# Fitting a nanobody to a mixed polar and hydrophobic site on a DUF2442 protein

This site posed a problem of mixed chemistry. A tryptophan and several other nonpolar residues lay beside a strand offering aspartates and backbone hydrogen-bonding groups, so a binder had to cover a greasy patch without leaving the polar groups next door unpartnered.

The target was a DUF2442 domain-containing protein from Phycisphaerae, possibly just one domain of it: MKSSKRGQNTSDLEVTNISQHGFWLWLNGTEYFLPFARFPWFKDATIAEITDVELLHGHHLHWPRLDVDLSAEMLQDPTKYPLVSK

The starting binder was a nanobody (VHH): EVQLVESGGGLVQTGDSLRLSCAASGSGVMLGQPAWFRQAPGKQRELVARVKRSGEIDYADFAKVRFTISRDTAKQTVYLQMSSLRPEDTAVYYCAVNVGLYIYWGQGTQVTVSS

Predicted complex (target, then binder):
Amino acid sequence: MKSSKRGQNTSDLEVTNISQHGFWLWLNGTEYFLPFARFPWFKDATIAEITDVELLHGHHLHWPRLDVDLSAEMLQDPTKYPLVSK
Amino acid sequence: EVQLVESGGGLVQTGDSLRLSCAASGSGVMLGQPAWFRQAPGKQRELVARVKRSGEIDYADFAKVRFTISRDTAKQTVYLQMSSLRPEDTAVYYCAVNVGLYIYWGQGTQVTVSS
């Protein structure tokens, strides 16, 4: 279920919560969960490293301090982009 | 379609060496950012080593002295040379590559180190 956008002057991209199991990413009105089991590059990252994320060209998620690059489309349709083997 | 296939795992004794290989099915795949991860029973998957975009290599603390990641882009293969193996190195080892904004994973290869 999508809700209205967060405040008029806030970013459309933000890490909103970090837990022992993964983190939540707000992207253009939808919140996505990135589990560490599927994205182990983030498992031992600092809060500063995980929250330092940018969206380039409307589709490229880049974490400059971790040197991780993901397509936003991968988060929106993970069945087309196998991210983790079992 | 990118496929990654690991090989070189097996049963070895404490102190032995092994070299793991991970071959990619497409051209240019290993020009990306290949990595090795491992998962021991009952534990989360953890980084062993990765090649960053700059070419700099990150090693986990446990791997810094005993393991070496390398790649041969002409063969589209990434390697993990493991030496001085210990029982705590027992795990399934996975290769992965971040290329073109996507992450591809291999099926994994089992390494078992007996005491």

Every structure and effect here came from a computational prediction of the interface, not from measurement. Numbering is sequential along each chain rather than by an antibody scheme. All substitutions were in the nanobody, and each design was built on and compared with the best so far, called the working design.

## 1. L101K

L101, in CDR3, lay against the target's H60 and S71 and made a backbone-to-backbone hydrogen bond with S71. Relative to the starting design, L101K sharply lowered predicted affinity and was dropped. The model could not place the binder with confidence. Lysine could in principle keep the backbone bond, so the likelier trouble was a long, charged side chain where a nonpolar one had rested.

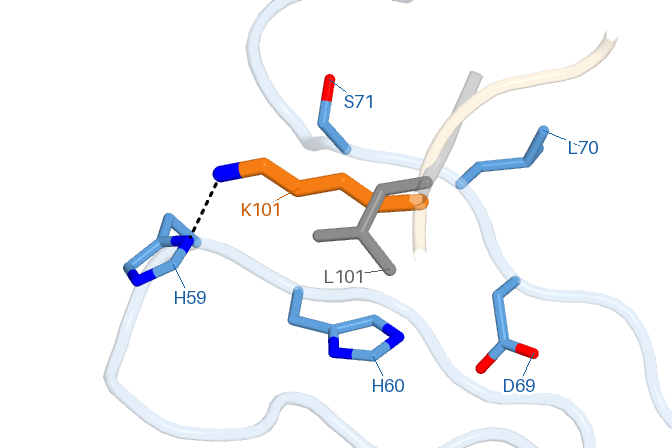
L101K near target H60, D69 and S71, with the old side chain gray, the new one orange and target residues blue. Here and below, any dashes link polar atoms that lie close in one sampled model; the discussion ignores those that don't recur across predictions.

## 2. R53P + Y102N

R53, in CDR2, formed salt bridges with the target's D67 and D69 and hydrogen-bonded to D67 through its backbone. Y102, in CDR3, touched target S71, M74 and Y81. The predicted effect of R53P + Y102N was much weaker binding, and the pair was discarded. No reliable complex emerged. Proline has neither a charge nor a backbone NH, and asparagine offers little nonpolar surface, so either could have contributed.

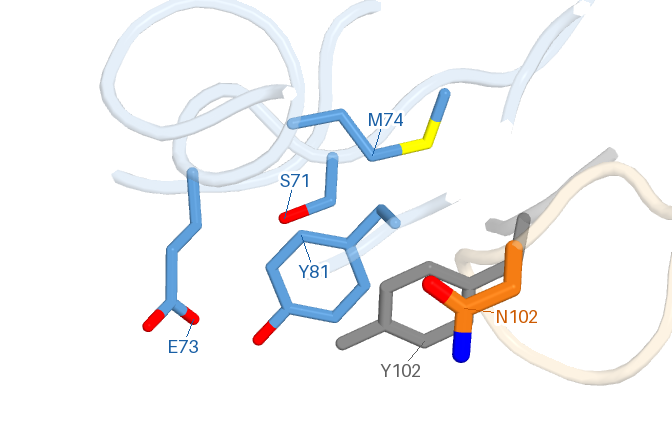
Y102N, overlaid on the earlier pose, with target S71, M74 and Y81.

## 3. A96Y

A96, at the base of CDR3, sat against the target's W41. With A96Y, the binder was predicted to fall far short of the working design, so alanine stayed. The binding mode became uncertain. A methyl group already reached the indole, which suggests there was no room for a phenol ring.

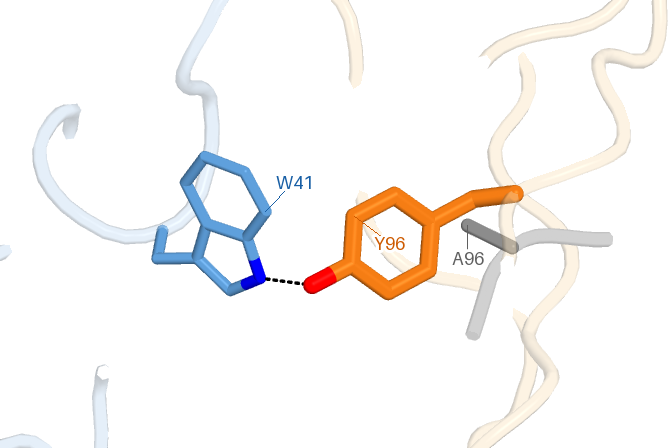
A96Y beside target W41.

## 4. Y102M

The binder's Y102 rested on target S71, M74 and Y81. The computed effect of Y102M on binding was favorable, and this became the working design. Methionine kept the contacts with M74 and Y81 while giving up S71. A flexible, nonpolar chain may have settled more easily there, although the contacts alone did not explain the gain.

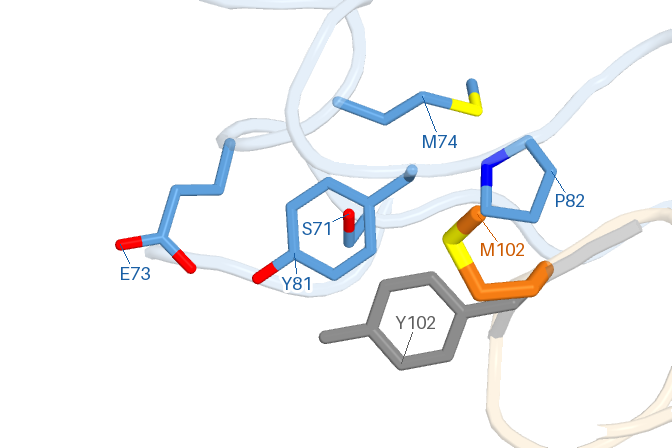
Y102M with target S71, M74, Y81 and P82.

## 5. L101A

In the new working design, L101 touched target H60, D69, L70 and S71 and retained its backbone bond to S71. After L101A, the binder was expected to bind about as before, and leucine was retained. Alanine lost H60 but kept the rest, including the hydrogen bond, while the binder's R53 lost some close contact with D67. Backbone pairing therefore seemed to matter more here than side-chain bulk.

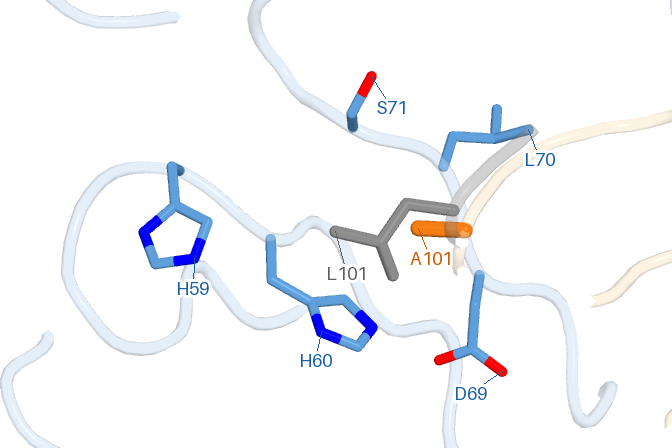
L101A with target H60, D69, L70 and S71.

## 6. N98Y + I103T

Both positions were in CDR3. N98 hydrogen-bonded to the backbone of target D69, and I103 nestled against target F39, W41 and L70. Against the working design, N98Y + I103T greatly reduced predicted affinity and was set aside. The model found no dependable arrangement. Replacing a compact amide and putting a hydroxyl into a hydrophobic cluster were both plausible costs, and this design could not separate them.

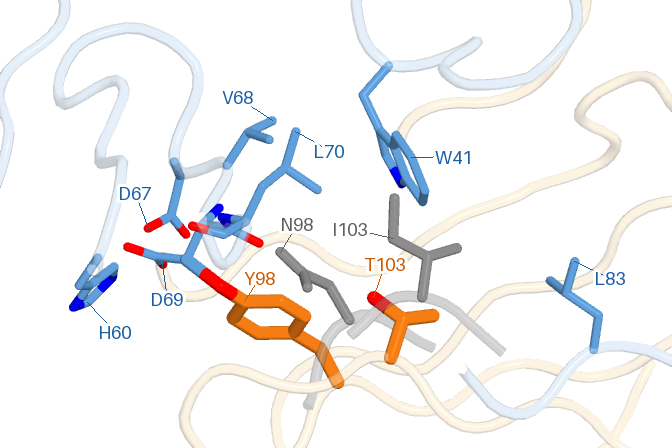
N98Y + I103T with target W41, D69 and L70.

## 7. K52L

K52, in CDR2, lay against the target's D67 without forming a salt bridge. K52L was predicted to strengthen binding and was carried forward alongside M102. Leucine still touched D67, and the binder's W105 lost contact with target V84. Swapping a positive charge away from an aspartate looks odd, but the lysine had apparently served mainly as contact surface, which leucine could supply with less flexibility.

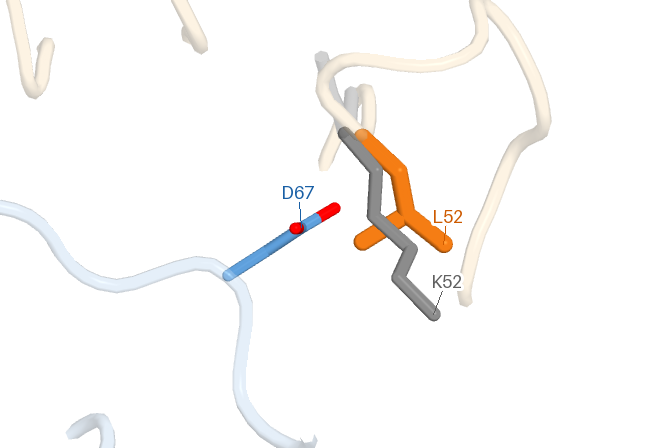
K52L beside target D67.

## 8. R53S + I103Y

R53 paired with target D67 and D69, while I103 met F39, W41 and L70. In the prediction, R53S + I103Y badly underperformed the working design and was not kept. The complex was left unresolved. Serine could not replace the salt bridges, and tyrosine might have overfilled the hydrophobic patch, but neither was tried alone.

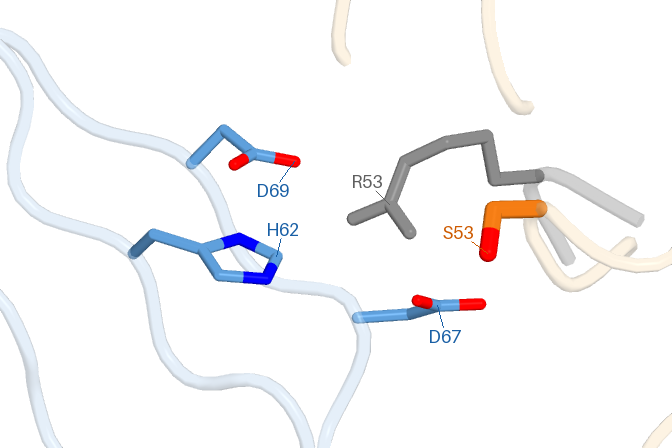
R53S, superimposed on the earlier pose, with target H62, D67 and D69.

## 9. R50Q + I103L

R50, in CDR2, touched the target's W41 and hydrogen-bonded to the backbone of L66. I103 contacted target F39, W41 and L70. The modelled effect of R50Q + I103L on binding was strongly unfavorable, so neither was adopted. No trustworthy placement was found. Glutamine may have been too short to reach L66, or leucine's different branching may have spoiled the fit around W41.

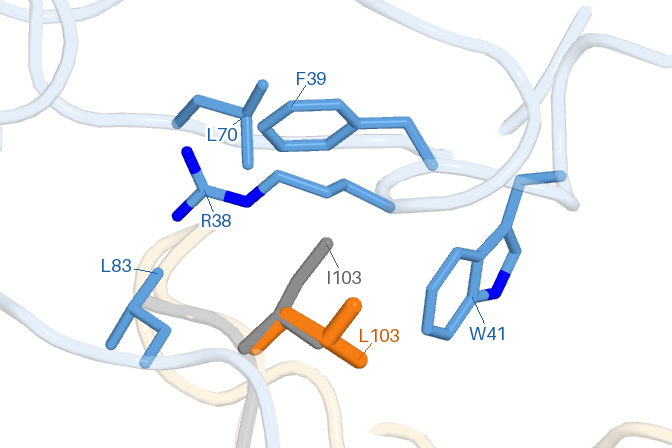
I103L, overlaid on the earlier pose, with target F39, W41 and L70.

## 10. L52I

The binder's L52 leaned on target D67. After L52I, the binder was predicted to bind more loosely, and leucine stayed. Isoleucine still touched D67, but Q33 in CDR1 lost a hydrogen bond to target D69. Since the two isomers are similarly hydrophobic, shape was the probable cause, with branching nearer the backbone perhaps nudging the neighboring loop.

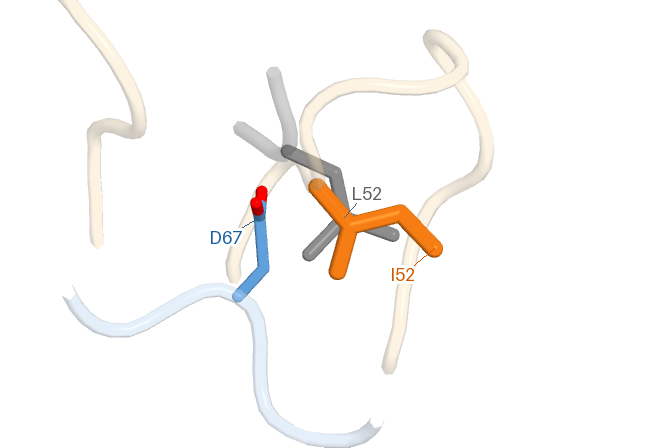
L52I beside target D67.

## 11. R53Y

R53 made its salt bridges to target D67 and D69, plus the backbone bond to D67. With the working design as the baseline, R53Y cut predicted affinity steeply and was rejected. The model no longer settled on a binding mode. This design isolated position 53, and because tyrosine retains a backbone NH, it pointed to the arginine side chain and its pairing with the aspartates.

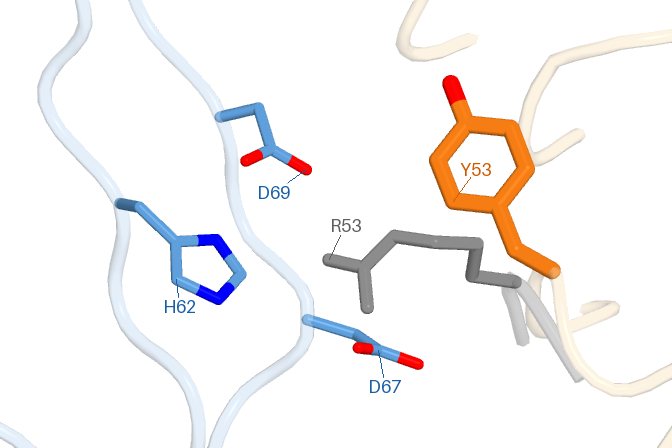
R53Y, placed on the earlier pose, with target H62, D67 and D69.

## 12. L101F + I103V

L101 lay along target H60, D69, L70 and S71, and I103 against F39, W41 and L70. The predicted effect of L101F + I103V was far weaker binding, and the working design stood. The binder's position could not be established. Both substitutions stayed hydrophobic, which suggested a problem of fit: too much bulk at 101, too little at 103, or both.

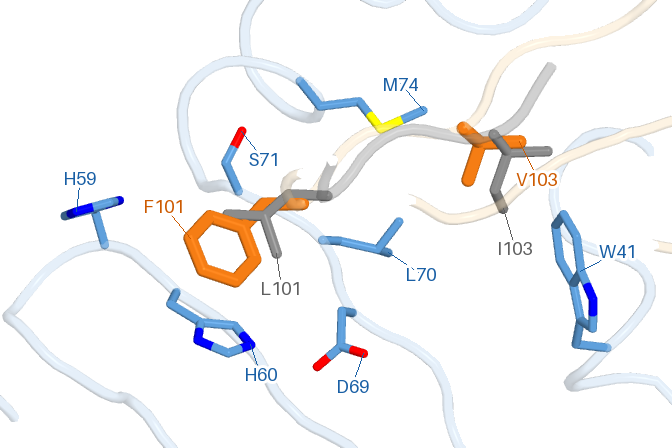
L101F + I103V with target W41, H60, L70 and S71.

## 13. L101R + I103T

The same CDR3 pair was changed again, with L101 on the target strand around S71 and I103 on the patch around W41. The L101R + I103T binder was predicted to perform far below the working design and was abandoned. It docked differently, with R101 forming a salt bridge to target E49 and T103 making no persistent contact. The new ion pair apparently could not make up for leaving the original arrangement.

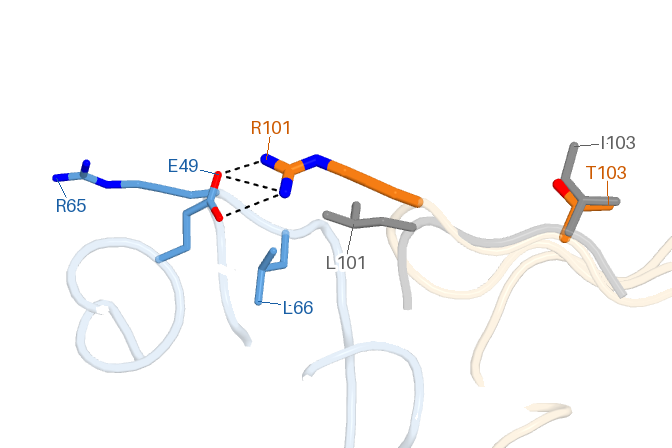
L101R + I103T near target E49, R65 and L66, with the earlier binder overlaid on this design's pose.

## 14. N98Y

The binder's N98 hydrogen-bonded to the backbone of target D69. On its own, N98Y had a very unfavorable computed effect on binding and was not retained. No convincing complex formed in the model. This substitution could thus have accounted for design 6 without I103T, probably because tyrosine could not reproduce a short amide's bond to the strand.

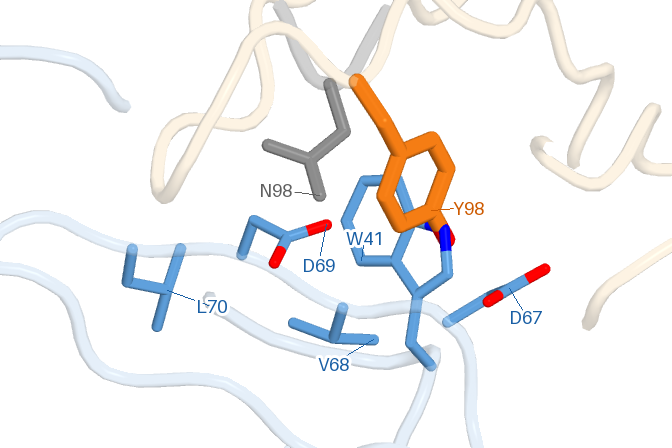
N98Y, superimposed on the earlier pose, with target W41, V68, D69 and L70.

## 15. N98W

The same asparagine, with its bond to the target's D69 backbone, was next replaced by tryptophan. After N98W, the binder was expected to bind much more loosely, so N98 remained. Its placement was again uncertain. Tryptophan can donate a hydrogen bond, as tyrosine can, so size and geometry were the likely obstacles for both.

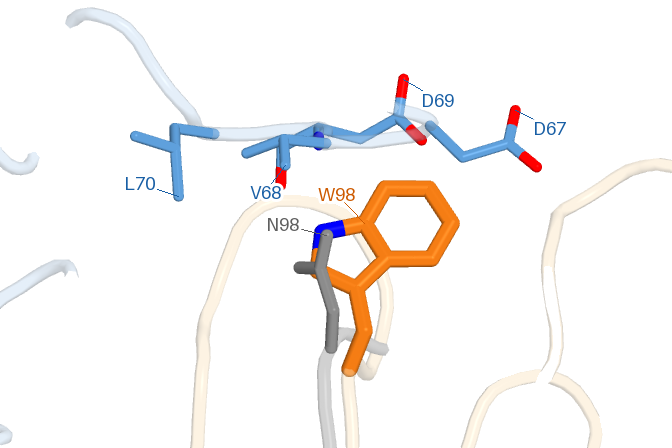
N98W, overlaid on the earlier pose, with target D67, V68, D69 and L70.

## 16. P34F + M102Y

P34, in CDR1, had no lasting contact with the target, while M102 touched target M74, Y81 and L83. Compared with the working design, P34F + M102Y raised predicted affinity and took its place, with L52 retained.

The restored Y102 contacted S71 and M74, and F34 made no lasting contact itself. Its neighbors changed, however. The binder's Q33 traded its hydrogen bond to target D69 for bonds to W41 and the L66 backbone, and A35 came against W41 as R50 lost that contact. Replacing proline may have reshaped CDR1. That would fit methionine having beaten tyrosine earlier, but P34F was never tested alone.

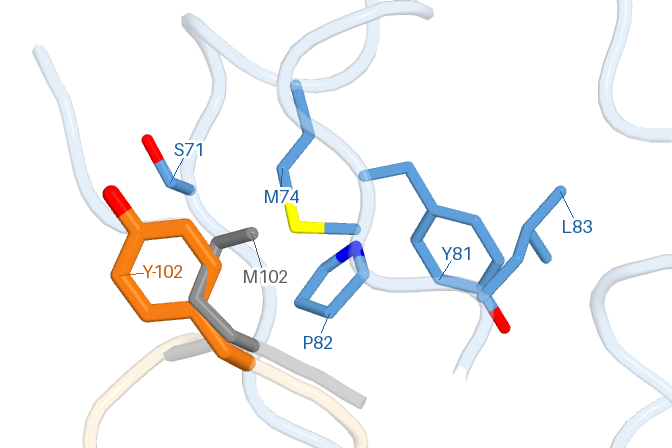
M102Y with target S71, M74, Y81 and L83.

## 17. A96V + L101F

A96 touched target W41, and L101 lay along H60, D69, L70 and S71. The modelled effect of A96V + L101F was a large weakening of binding, and both were dropped. The new residues kept those contacts, including the S71 backbone bond, and the binder's Y102 gained a hydrogen bond to target E73. However, A35 lost target W41 and framework Q44 lost target K43. The added bulk may have shifted the binder, though which substitution was responsible remained open.

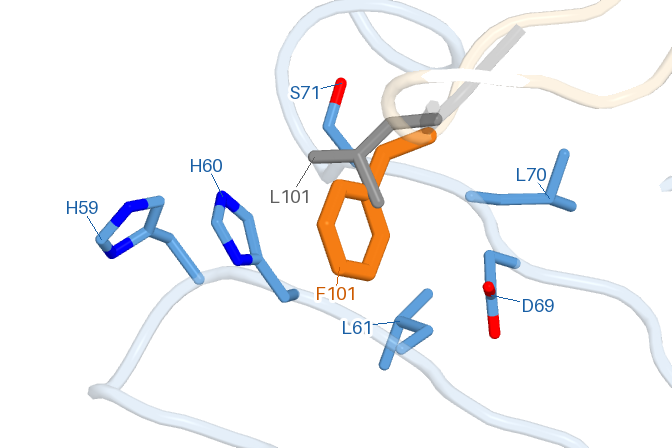
L101F with target H60, D69, L70 and S71.

## 18. R50S + Y104F

R50 hydrogen-bonded to the target's L66 backbone, whereas Y104, in CDR3, had no regular target contact. With R50S + Y104F, the binder was predicted to trail the working design by a wide margin, and it was passed over. Neither new residue engaged the target consistently, although the binder's Q33 gained contact with D67. The lost L66 bond was the more obvious suspect, but an indirect effect of Y104F could not be excluded.

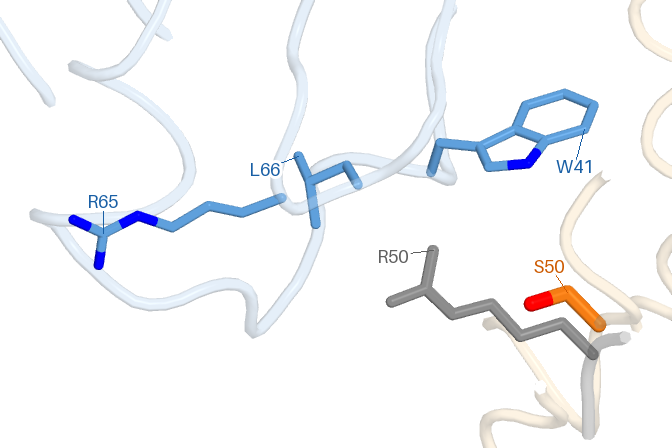
R50S with target W41, R65 and L66.

## 19. G100D + Y102G

G100, in CDR3, only grazed target D69, and Y102 rested on S71 and M74. The computed effect of G100D + Y102G on binding was about neutral, so the working design was unchanged. D100 made no sustained contact, G102 just brushed D69 and M74, and the binder's Y104 picked up target P82. A large side chain at 102 seemed dispensable here, perhaps because other contacts compensated.

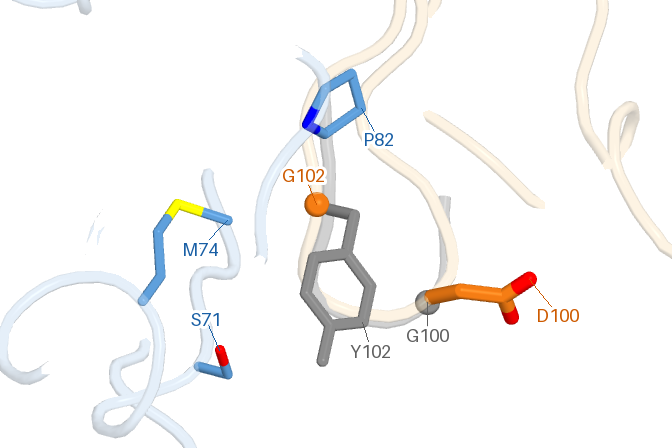
G100D + Y102G with target S71, M74 and P82.

## What this target wanted from a binder

The best was design 16, which differed from the start by P34F + K52L, position 102 having returned to tyrosine. It had a confidently modelled interface and was predicted to bind far better than the start.

Final sequence: EVQLVESGGGLVQTGDSLRLSCAASGSGVMLGQFAWFRQAPGKQRELVARVLRSGEIDYADFAKVRFTISRDTAKQTVYLQMSSLRPEDTAVYYCAVNVGLYIYWGQGTQVTVSS

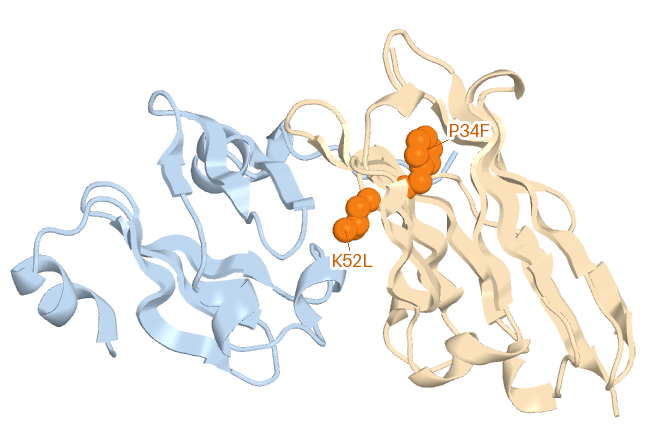
The whole final complex, with the target pale blue, the binder pale orange and side chains that differ from the start as orange spheres.

Along the target's polar stretch from L66 to S71, the predictions favored arginine at binder position 53 for D67 and D69, a compact asparagine at 98 for the D69 backbone, and leucine or alanine at 101 with its backbone paired to S71. Leucine was preferred to lysine or isoleucine at 52. They also supported keeping R50 for the L66 backbone, although it was only changed in pairs.

Around the target's W41, they favored a snug nonpolar fit, with alanine at 96 and isoleucine at 103. Every design that changed I103 fared much worse, but each carried another substitution. Framework F37 and W105 covered target P40 and W41 and were never varied, while Q33 and A35 reached W41 in the design carrying F34. Position 102 was more forgiving, taking tyrosine, methionine or, alongside D100, glycine.

The predictions argued against aromatic bulk at 96 or 98, a positive charge at 101, and giving up the arginine at 53. Phenylalanine at 101 was also suspect, though never isolated.